Side-chain swaps in a minibinder for peptide deformylase

A cysteine that ordinarily helps hold the catalytic metal marks our site on the target, peptide deformylase from a Planctomycetota bacterium. Every structure and binding effect here is computed, and none is measured.

Target: MPATDAILTYPDPRLRRTAEPVEEVTPELRERVQAMFPLMYEAKGIGLAAPQIGWNKRLFVINVTGEKEDELALINPRILEKGGGTWLMEEGCLSLPGIHGKVRREKRIVVEAEDLDGNVLEIECDGLVARCILHEYDHLDGVLFIDRLSPAKKQSLKRKLRALEERAASAVR

Starting binder: MSIREALRLFGYRMAERVPEEFRLEFIQEIEEILENIEDGEDGEDGEEERERKKKELFPSIQKLVKEKGIFFRF

In silico complex, binder last:
């Protein structure tokens, strides 16, 4: 399925599925992944996972800085290491408009993945880049950042989450 | 392009992905960081100096985001 005109929003059940591995990096897959970058930029995001566009595959794209040379596509990612302690940082998500909250994650990771040319990458990173990768990785397992919030914060967001659920229920074809 | 101008474009590009309600604050903090940066010459090494300064600016931006509770859409 080509990249859609819309990014899926909570509570779309496709956001909760476990994504399937990519078997081969083909020219067609490469083209679809390349199309995710402009969609991400138009939505004002710094990461976008395939499940967020209805594509049930284990891949995502990120660009934390907005510089062209910092575009990164990770296919079949595996988190090899998590370290450097943890830190709290406010997160938002393109699939949860109007929602944000503090999430605790590791500061440093090592991730292994394939790039768009089919080469295996091993990336050691920290800070905002590592957080972005961990956030997108969660999408591949059907995990949304609201699943990682404190119970008190989840309670405080109930009205906003219900509003998203009601908008989805009232969206008639 | 001067070093300050290159760094401003870099910071403003990041600001585009900050939620609208925080964008003005983010830009103001970027400008404060830039006020302490000397413009360098655009000689033979100008591009390398600009890229080096961008790498030095990024940690300050990360600190700013964390301290102010500004968030990105991951």
């Amino acid at each position: 399925m080509p990249a859609t005109d819309a990014i899926l929003t909570y509570p779309d059940p496709r956001l909760r599925r476990t994504a399937e591995p990519v078997e081969e990096v083909t020219p067609e897959l490469r083209e679809r992944v390349q199309a995710m970058f402009p969609l991400m930029y138009e939505a004002k995001g710094i990461g976008l996972a395939a499940p967020q566009i209805g594509w049930n595959k284990r891949l995502f794209v990120i660009n934390v800085t907005g510089e062209k040379e910092d575009e990164l596509a990770l296919i079949n990612p595996r988190i090899l290491e998590k370290g450097g302690g943890t830190w709290l940082m406010e997160e938002g998500c393109l699939s949860l408009p109007g929602i944000h909250g503090k999430v605790r994650r590791e500061k440093r990771i090592v991730v292994e993945a394939e790039d768009l040319d089919g080469n295996v990458l091993e990336i050691e990173c920290d800070g905002l880049v590592a957080r972005c990768i961990l956030h997108e990785y969660d999408h591949l397992d059907g995990v949304l950042f609201i699943d990682r919030l404190s119970p008190a914060k989840k309670q405080s967001l109930k009205r906003k989450l219900r509003a998203l659920e009601e908008r989805a229920a009232s969206a008639v074809r | 392009m001067s070093i300050r101008e290159a760094l401003r474009l870099f910071g403003y590009r990041m600001a585009e992905r900050v939620p609208e309600e925080f964008r003005l604050e983010f830009i103001q903090e970027i400008e404060e960081i830039l006020e302490n940066i000397e413009d360098g010459e655009d000689g033979e090494d100008g591009e390398e100096e600009r890229e080096r300064k961008k790498k030095e600016l990024f940690p300050s931006i990360q600190k700013l985001v964390k301290e102010k509770g500004i968030f990105f859409r991951f």

That cysteine is the target's Cys93. The 74-residue binder meets the site with its first helix, third helix and C-terminal tail. We compare each variant with the incumbent, the best design so far.

Variant 1. The binder's tail residue Phe72 rests against target Ile46 and Leu128, its backbone hydrogen-bonded to Gly92. Which way does isoleucine in place of Phe72 shift affinity? Prediction: steeply downward. No reliable binding arrangement emerges. Both residues are hydrophobic, so the ring's size or shape probably matters.

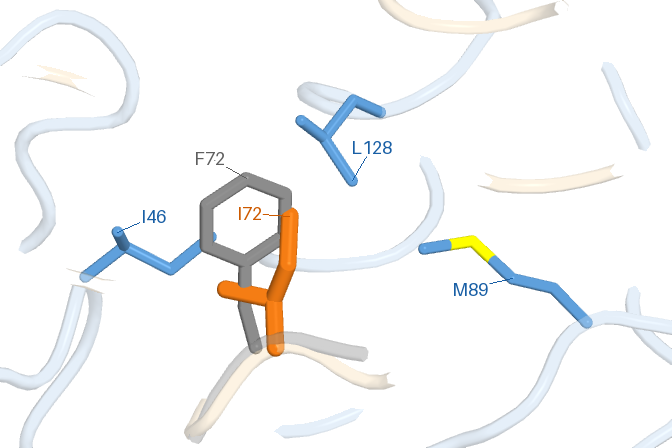
Isoleucine in place of Phe72 near Ile46, Met89 and Leu128, with the old side chain gray, the new orange and target residues blue. Here and below, any dashes link polar atoms that lie close in one sampled model; some don't hold up in repeat predictions, and the text doesn't count them.

Variant 2. Helical Met14 and Lys66 touch target Thr65 and Trp87, respectively. Do threonine in place of Met14 and methionine in place of Lys66 weaken the interaction? Prediction: yes, severely. The binder's placement becomes uncertain, and we cannot separate the swaps' effects.

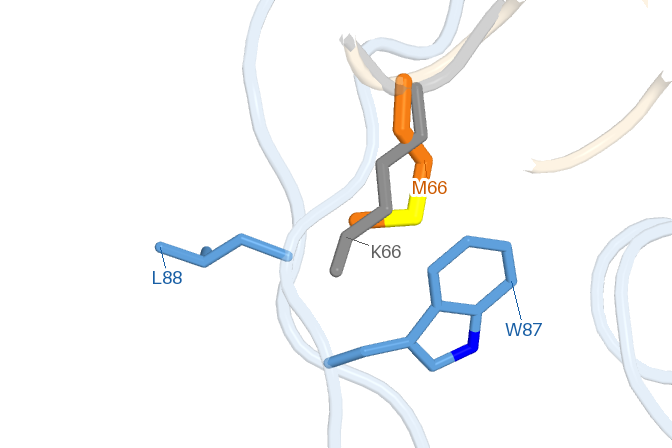
Methionine in place of Lys66, beside target Trp87 and Leu88.

Variant 3. Terminal Phe74 sits among target Ile46, Glu91, Leu128, Arg131, Cys132 and His135. Is methionine in place of Phe74 worth it? Prediction: yes, a large gain, giving a new incumbent. Met74 gives up Leu128, keeps the rest, and adds hydrogen bonds from its backbone to Leu94 and His135. A slender, flexible chain may fit this pocket more comfortably than a ring.

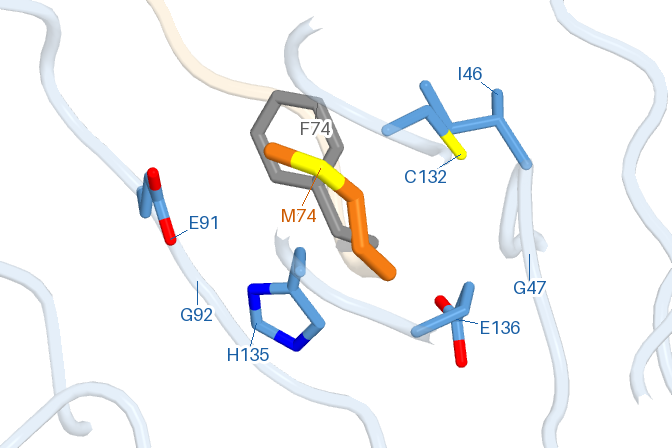
Methionine in place of Phe74, among target Ile46, Glu91, Cys132 and His135.

Variant 4. First-helix Arg17 touches target Lys44 and Ile46 and hydrogen-bonds to the backbone of Asn63, Val64 and Thr65; tail Phe71 lies against Glu90, Glu91, Gly92 and His100. How would you characterise phenylalanine in place of Arg17 with tyrosine in place of Phe71? Prediction: favourable, and both carry forward. Phe17 covers target Tyr41, Lys44, Gly45, Ile46 and Gly66, while Tyr71 keeps the same neighbours. Binder Arg73 gains a hydrogen bond to the target's Lys44 backbone, and Met74 loses its two new ones. Broader nonpolar packing may help, though neither swap is isolated.

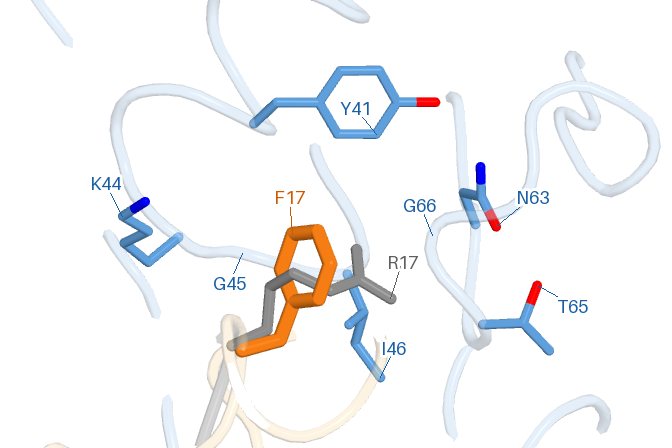
Phenylalanine in place of Arg17, near target Tyr41, Lys44, Ile46 and Gly66.

Variant 5. First-helix Arg13 forms a salt bridge with target Glu67, Phe17 covers the Ile46 patch, and Tyr71 lies by His100. Take glutamine in place of Arg13, glutamate in place of Phe17 and phenylalanine in place of Tyr71: gain, loss or wash? Prediction: a heavy loss. The bridge becomes a hydrogen bond, Glu17 touches only Ile46, and Phe71 retains its contacts. The first helix's thinner grip is a plausible cause.

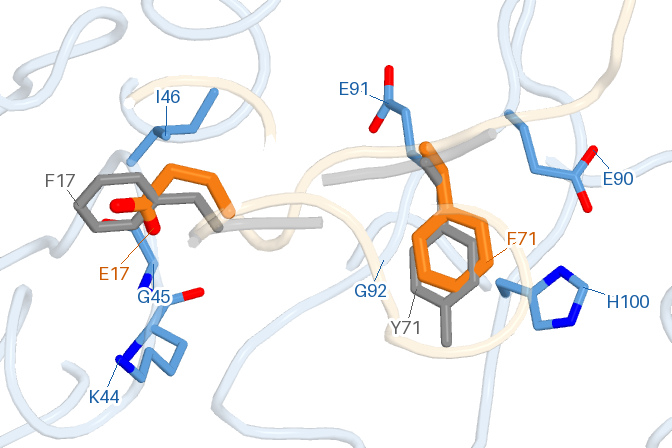
Phenylalanine in place of Tyr71 and glutamate in place of Phe17, with target Ile46, Glu91 and His100.

Variant 6. Tail Arg73 touches target Leu94 and hydrogen-bonds to the backbones of Lys44 and Ile46. Is binding preserved with serine in place of Arg73? Prediction: no, it is greatly reduced. Only the Lys44 bond disappears, suggesting that the side chain's reach matters.

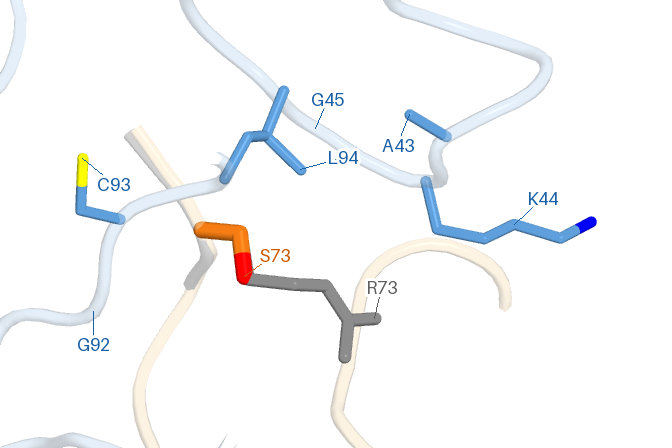
Serine in place of Arg73, near target Lys44, Cys93 and Leu94.

Variant 7. First-helix Phe10 rests on target Thr65 and Glu67, while Arg73 reaches Lys44. Where does affinity go with tyrosine in place of Phe10 and lysine in place of Arg73? Prediction: essentially nowhere, so the incumbent stays. Tyr10 keeps both contacts; Lys73 touches target Lys44 and hydrogen-bonds to the Ala43 backbone. Another long, positive side chain apparently serves.

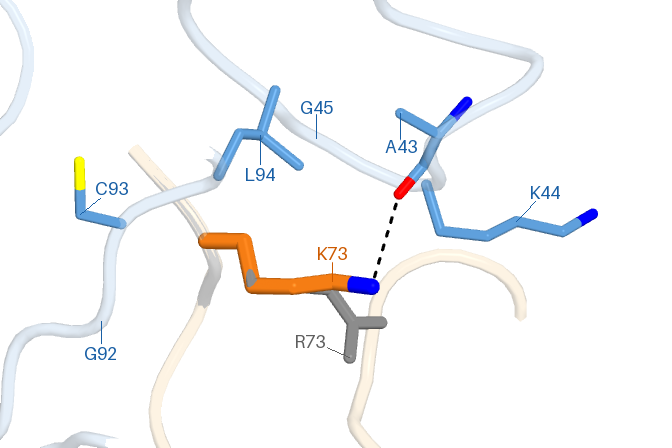
Lysine in place of Arg73, near target Ala43, Lys44 and Leu94.

Variant 8. Met14 touches target Thr65, Phe72 meets Ile46 and Leu128, and Met74 occupies the pocket by His135. Do glycine in place of Met14, tyrosine in place of Phe72 and lysine in place of Met74 loosen the interaction? Prediction: yes, drastically, leaving no dependable bound structure. A destabilised helix, a buried hydroxyl or a buried charge could each contribute.

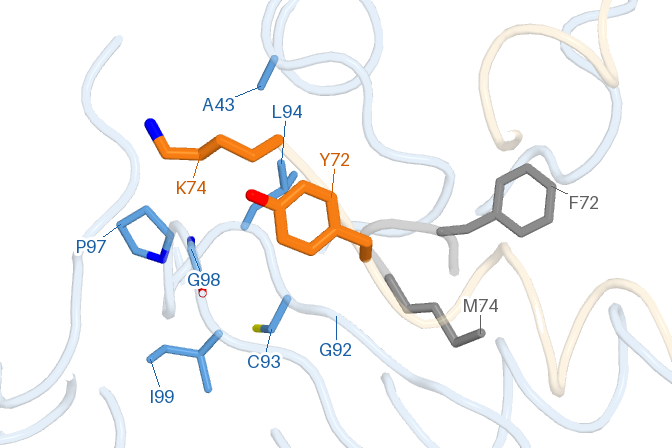
Lysine in place of Met74 and tyrosine in place of Phe72, overlaid on the earlier design's pose near target Gly92, Cys93 and Leu94.

Variant 9. Third-helix Arg52, Leu57 and Pro59 make no lasting target contact. Are lysine in place of Arg52, phenylalanine in place of Leu57 and lysine in place of Pro59 worthwhile? Prediction: yes, binding improves, and all three join the incumbent. None engages the target, but binder Gln62 now touches target Gly127, and binder Glu51 no longer crowds the like-charged target Glu69. Removing proline may steady the helix, although the swaps share the credit.

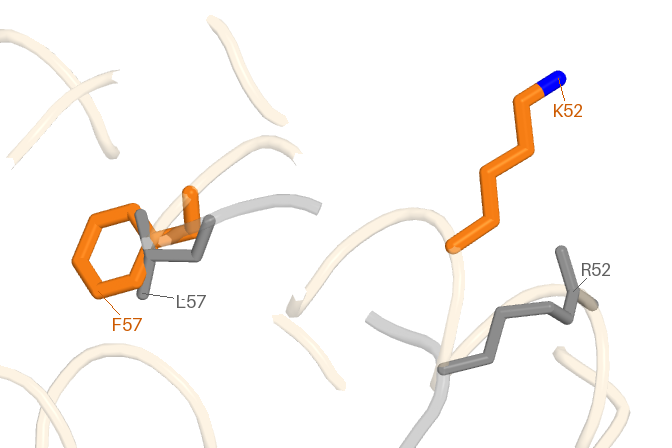
Lysine in place of Arg52 and phenylalanine in place of Leu57, with no target residue close enough to draw.

Variant 10. Arg13 pairs with target Glu67, and Met74 sits against Cys132 and His135. What is the effect of tyrosine in place of Arg13 with leucine in place of Met74? Prediction: strongly unfavourable. Leu74 keeps methionine's contacts, while Tyr13 touches target Thr65 and Gly66 without a salt bridge. That lost charge pair is a suspect, though leucine's branching may also cost.

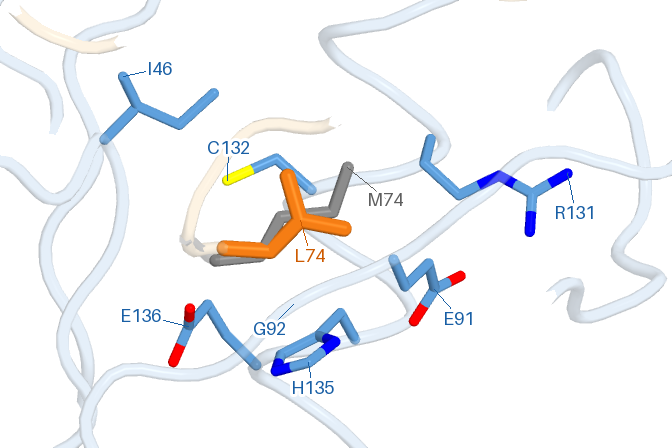
Leucine in place of Met74, among target Ile46, Arg131, Cys132 and His135.

Variant 11. Phe17 and Phe72 both touch target Ile46, and tail Ile70 grazes Glu90. Try tyrosine in place of Phe17, valine in place of Ile70 and lysine in place of Phe72: gain, loss or wash? Prediction: a large loss, with no trustworthy placement. Putting a charge at hydrophobic position 72 seems the likeliest problem.

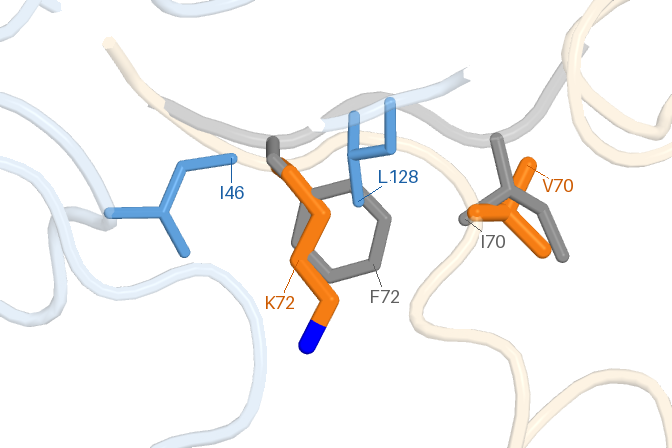
Lysine in place of Phe72 and valine in place of Ile70, with target Ile46 and Leu128.

Variant 12. Phe17 spans five target residues, from Tyr41 to Gly66. Does binding survive leucine in place of Phe17? Prediction: yes, essentially intact; the incumbent remains. Leu17 touches just Ile46 and Thr65, so a smaller hydrophobic group seems sufficient.

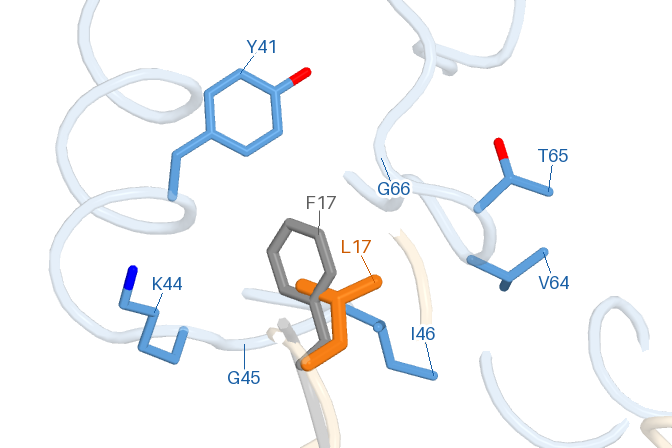
Leucine in place of Phe17, near target Tyr41, Ile46 and Thr65.

Variant 13. Return to Phe17 and Phe72 on target Ile46, and Ile70 near Glu90. How does affinity move with leucine in place of both phenylalanines and alanine in place of Ile70? Prediction: sharply downward. Leu17 touches only Ile46, while the tail keeps its partners, so contacts explain little. Since Leu17 alone is tolerated, suspicion falls on the tail swaps.

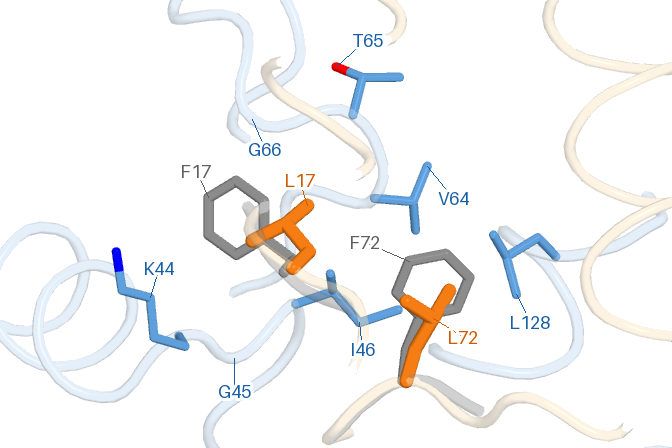
Leucine in place of Phe17 and Phe72, near target Ile46 and Leu128.

Variant 14. Ile70 only brushes target Glu90. Does leucine in place of Ile70 weaken the interaction? Prediction: yes, it does. Leu70 brushes the same residue, leaving the decline unexplained by contacts.

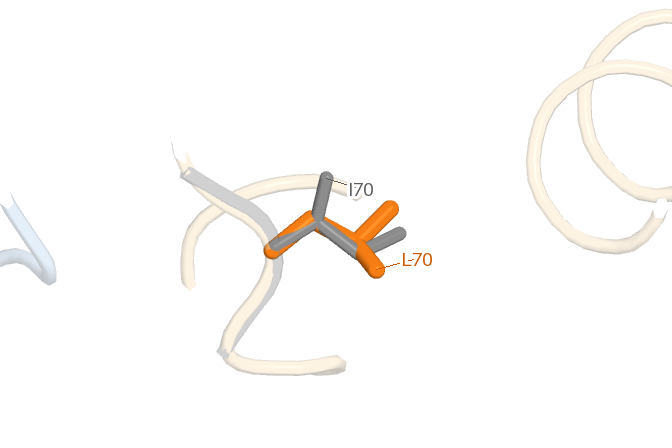
Leucine in place of Ile70, with no target residue near enough to show.

Variant 15. Met14 lies against target Thr65. Is arginine in place of Met14 worth having? Prediction: no, binding falls substantially. Arg14 adds a hydrogen bond to Thr65's backbone, but binder Arg13 and Phe17 lose target Gly66, and Phe17 also loses Ile46. The bulky, charged group probably disturbs its neighbours' packing.

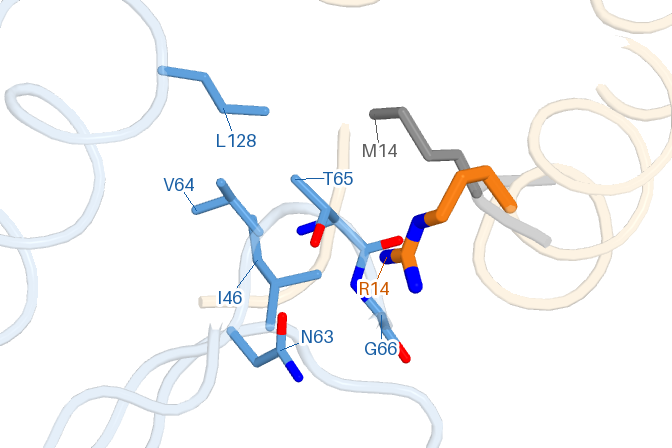
Arginine in place of Met14, near target Ile46, Thr65 and Gly66.

Variant 16. First-helix Glu16 skims target Lys44, Phe72 meets Ile46 and Leu128, and Arg73 bonds to Lys44. How do leucine in place of Glu16, threonine in place of Phe72 and glutamine in place of Arg73 fare? Prediction: very unfavourably. Leu16 still skims Lys44, Thr72 loses Leu128, and Gln73 trades the Lys44 bond for one to Cys93's backbone. Both shortened tail residues may contribute.

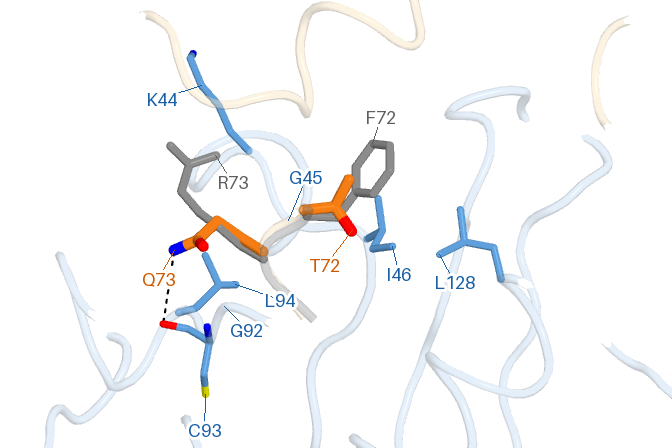
Glutamine in place of Arg73 and threonine in place of Phe72, near target Lys44, Cys93 and Leu128.

Variant 17. Arg73 links the target's Lys44 and Leu94 loops. Is aspartate in place of Arg73 a gain, loss or wash? Prediction: a loss. Asp73 forfeits the Lys44 bond but touches target Gly92 and Cys93, hydrogen-bonding to the latter's backbone. Partial compensation might explain why it costs less than serine.

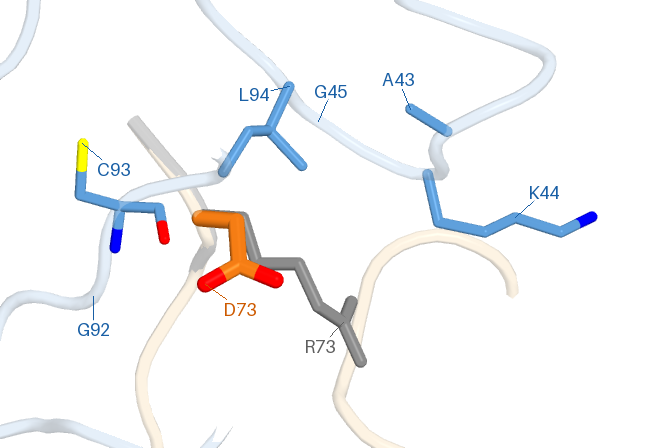
Aspartate in place of Arg73, near target Gly92, Cys93 and Leu94.

Variant 18. Lys66 leans on target Trp87, and Arg73 reaches Lys44. Is binding maintained with leucine in place of Lys66 and proline in place of Arg73? Prediction: no, it is reduced. Leu66 keeps Trp87, and Met74 regains its two extra hydrogen bonds. However, Pro73 loses Lys44, and Phe72 loses its backbone bond to target Gly92. Proline may distort the tail, though it is not tested alone.

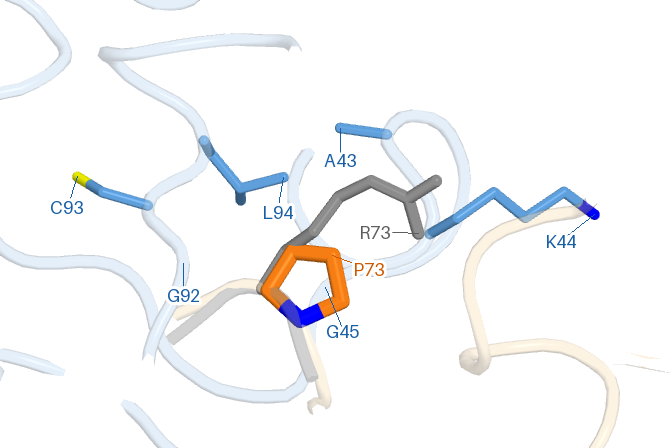
Proline in place of Arg73, near target Lys44, Gly92 and Leu94.

The best design is variant 9, which includes the swaps from variants 3 and 4. It has a confidently modelled interface and is predicted to bind far better than the start.

Final binder: MSIREALRLFGYRMAEFVPEEFRLEFIQEIEEILENIEDGEDGEDGEEEREKKKKEFFKSIQKLVKEKGIYFRM

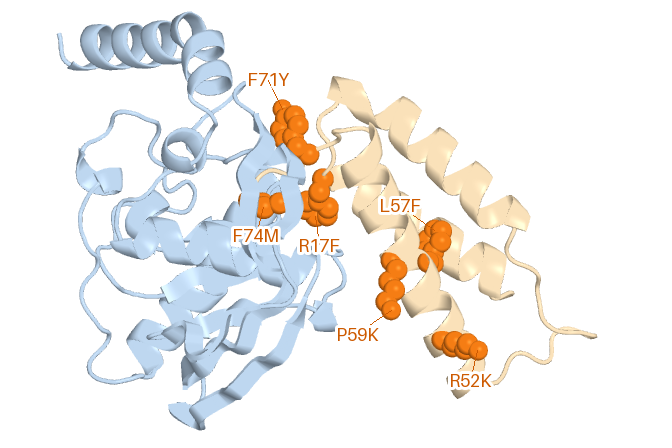
The final complex, with the target pale blue, the binder pale orange and side chains that differ from the start as orange spheres.

What, then, does this target want? The predictions favor a tail whose backbone pairs with target Ile46 and Gly92. They favor an aromatic ring at binder position 71, phenylalanine at 72, a long positive side chain at 73, and methionine at 74 in the pocket by target Cys132 and His135. Isoleucine is best kept at 70.

On the first helix, they favor an aromatic residue at 10, arginine at 13 facing target Glu67, methionine at 14, and phenylalanine or leucine at 17. The third helix rests Phe58, Gln62, Val65 and Lys66 on the target around Leu128, Met89 and Trp87, and is predicted to benefit from Lys52, Phe57 and Lys59 together. The predictions argue against replacing Phe72, putting a short side chain at 73, or putting arginine at 14, even when a swap brings a new hydrogen bond.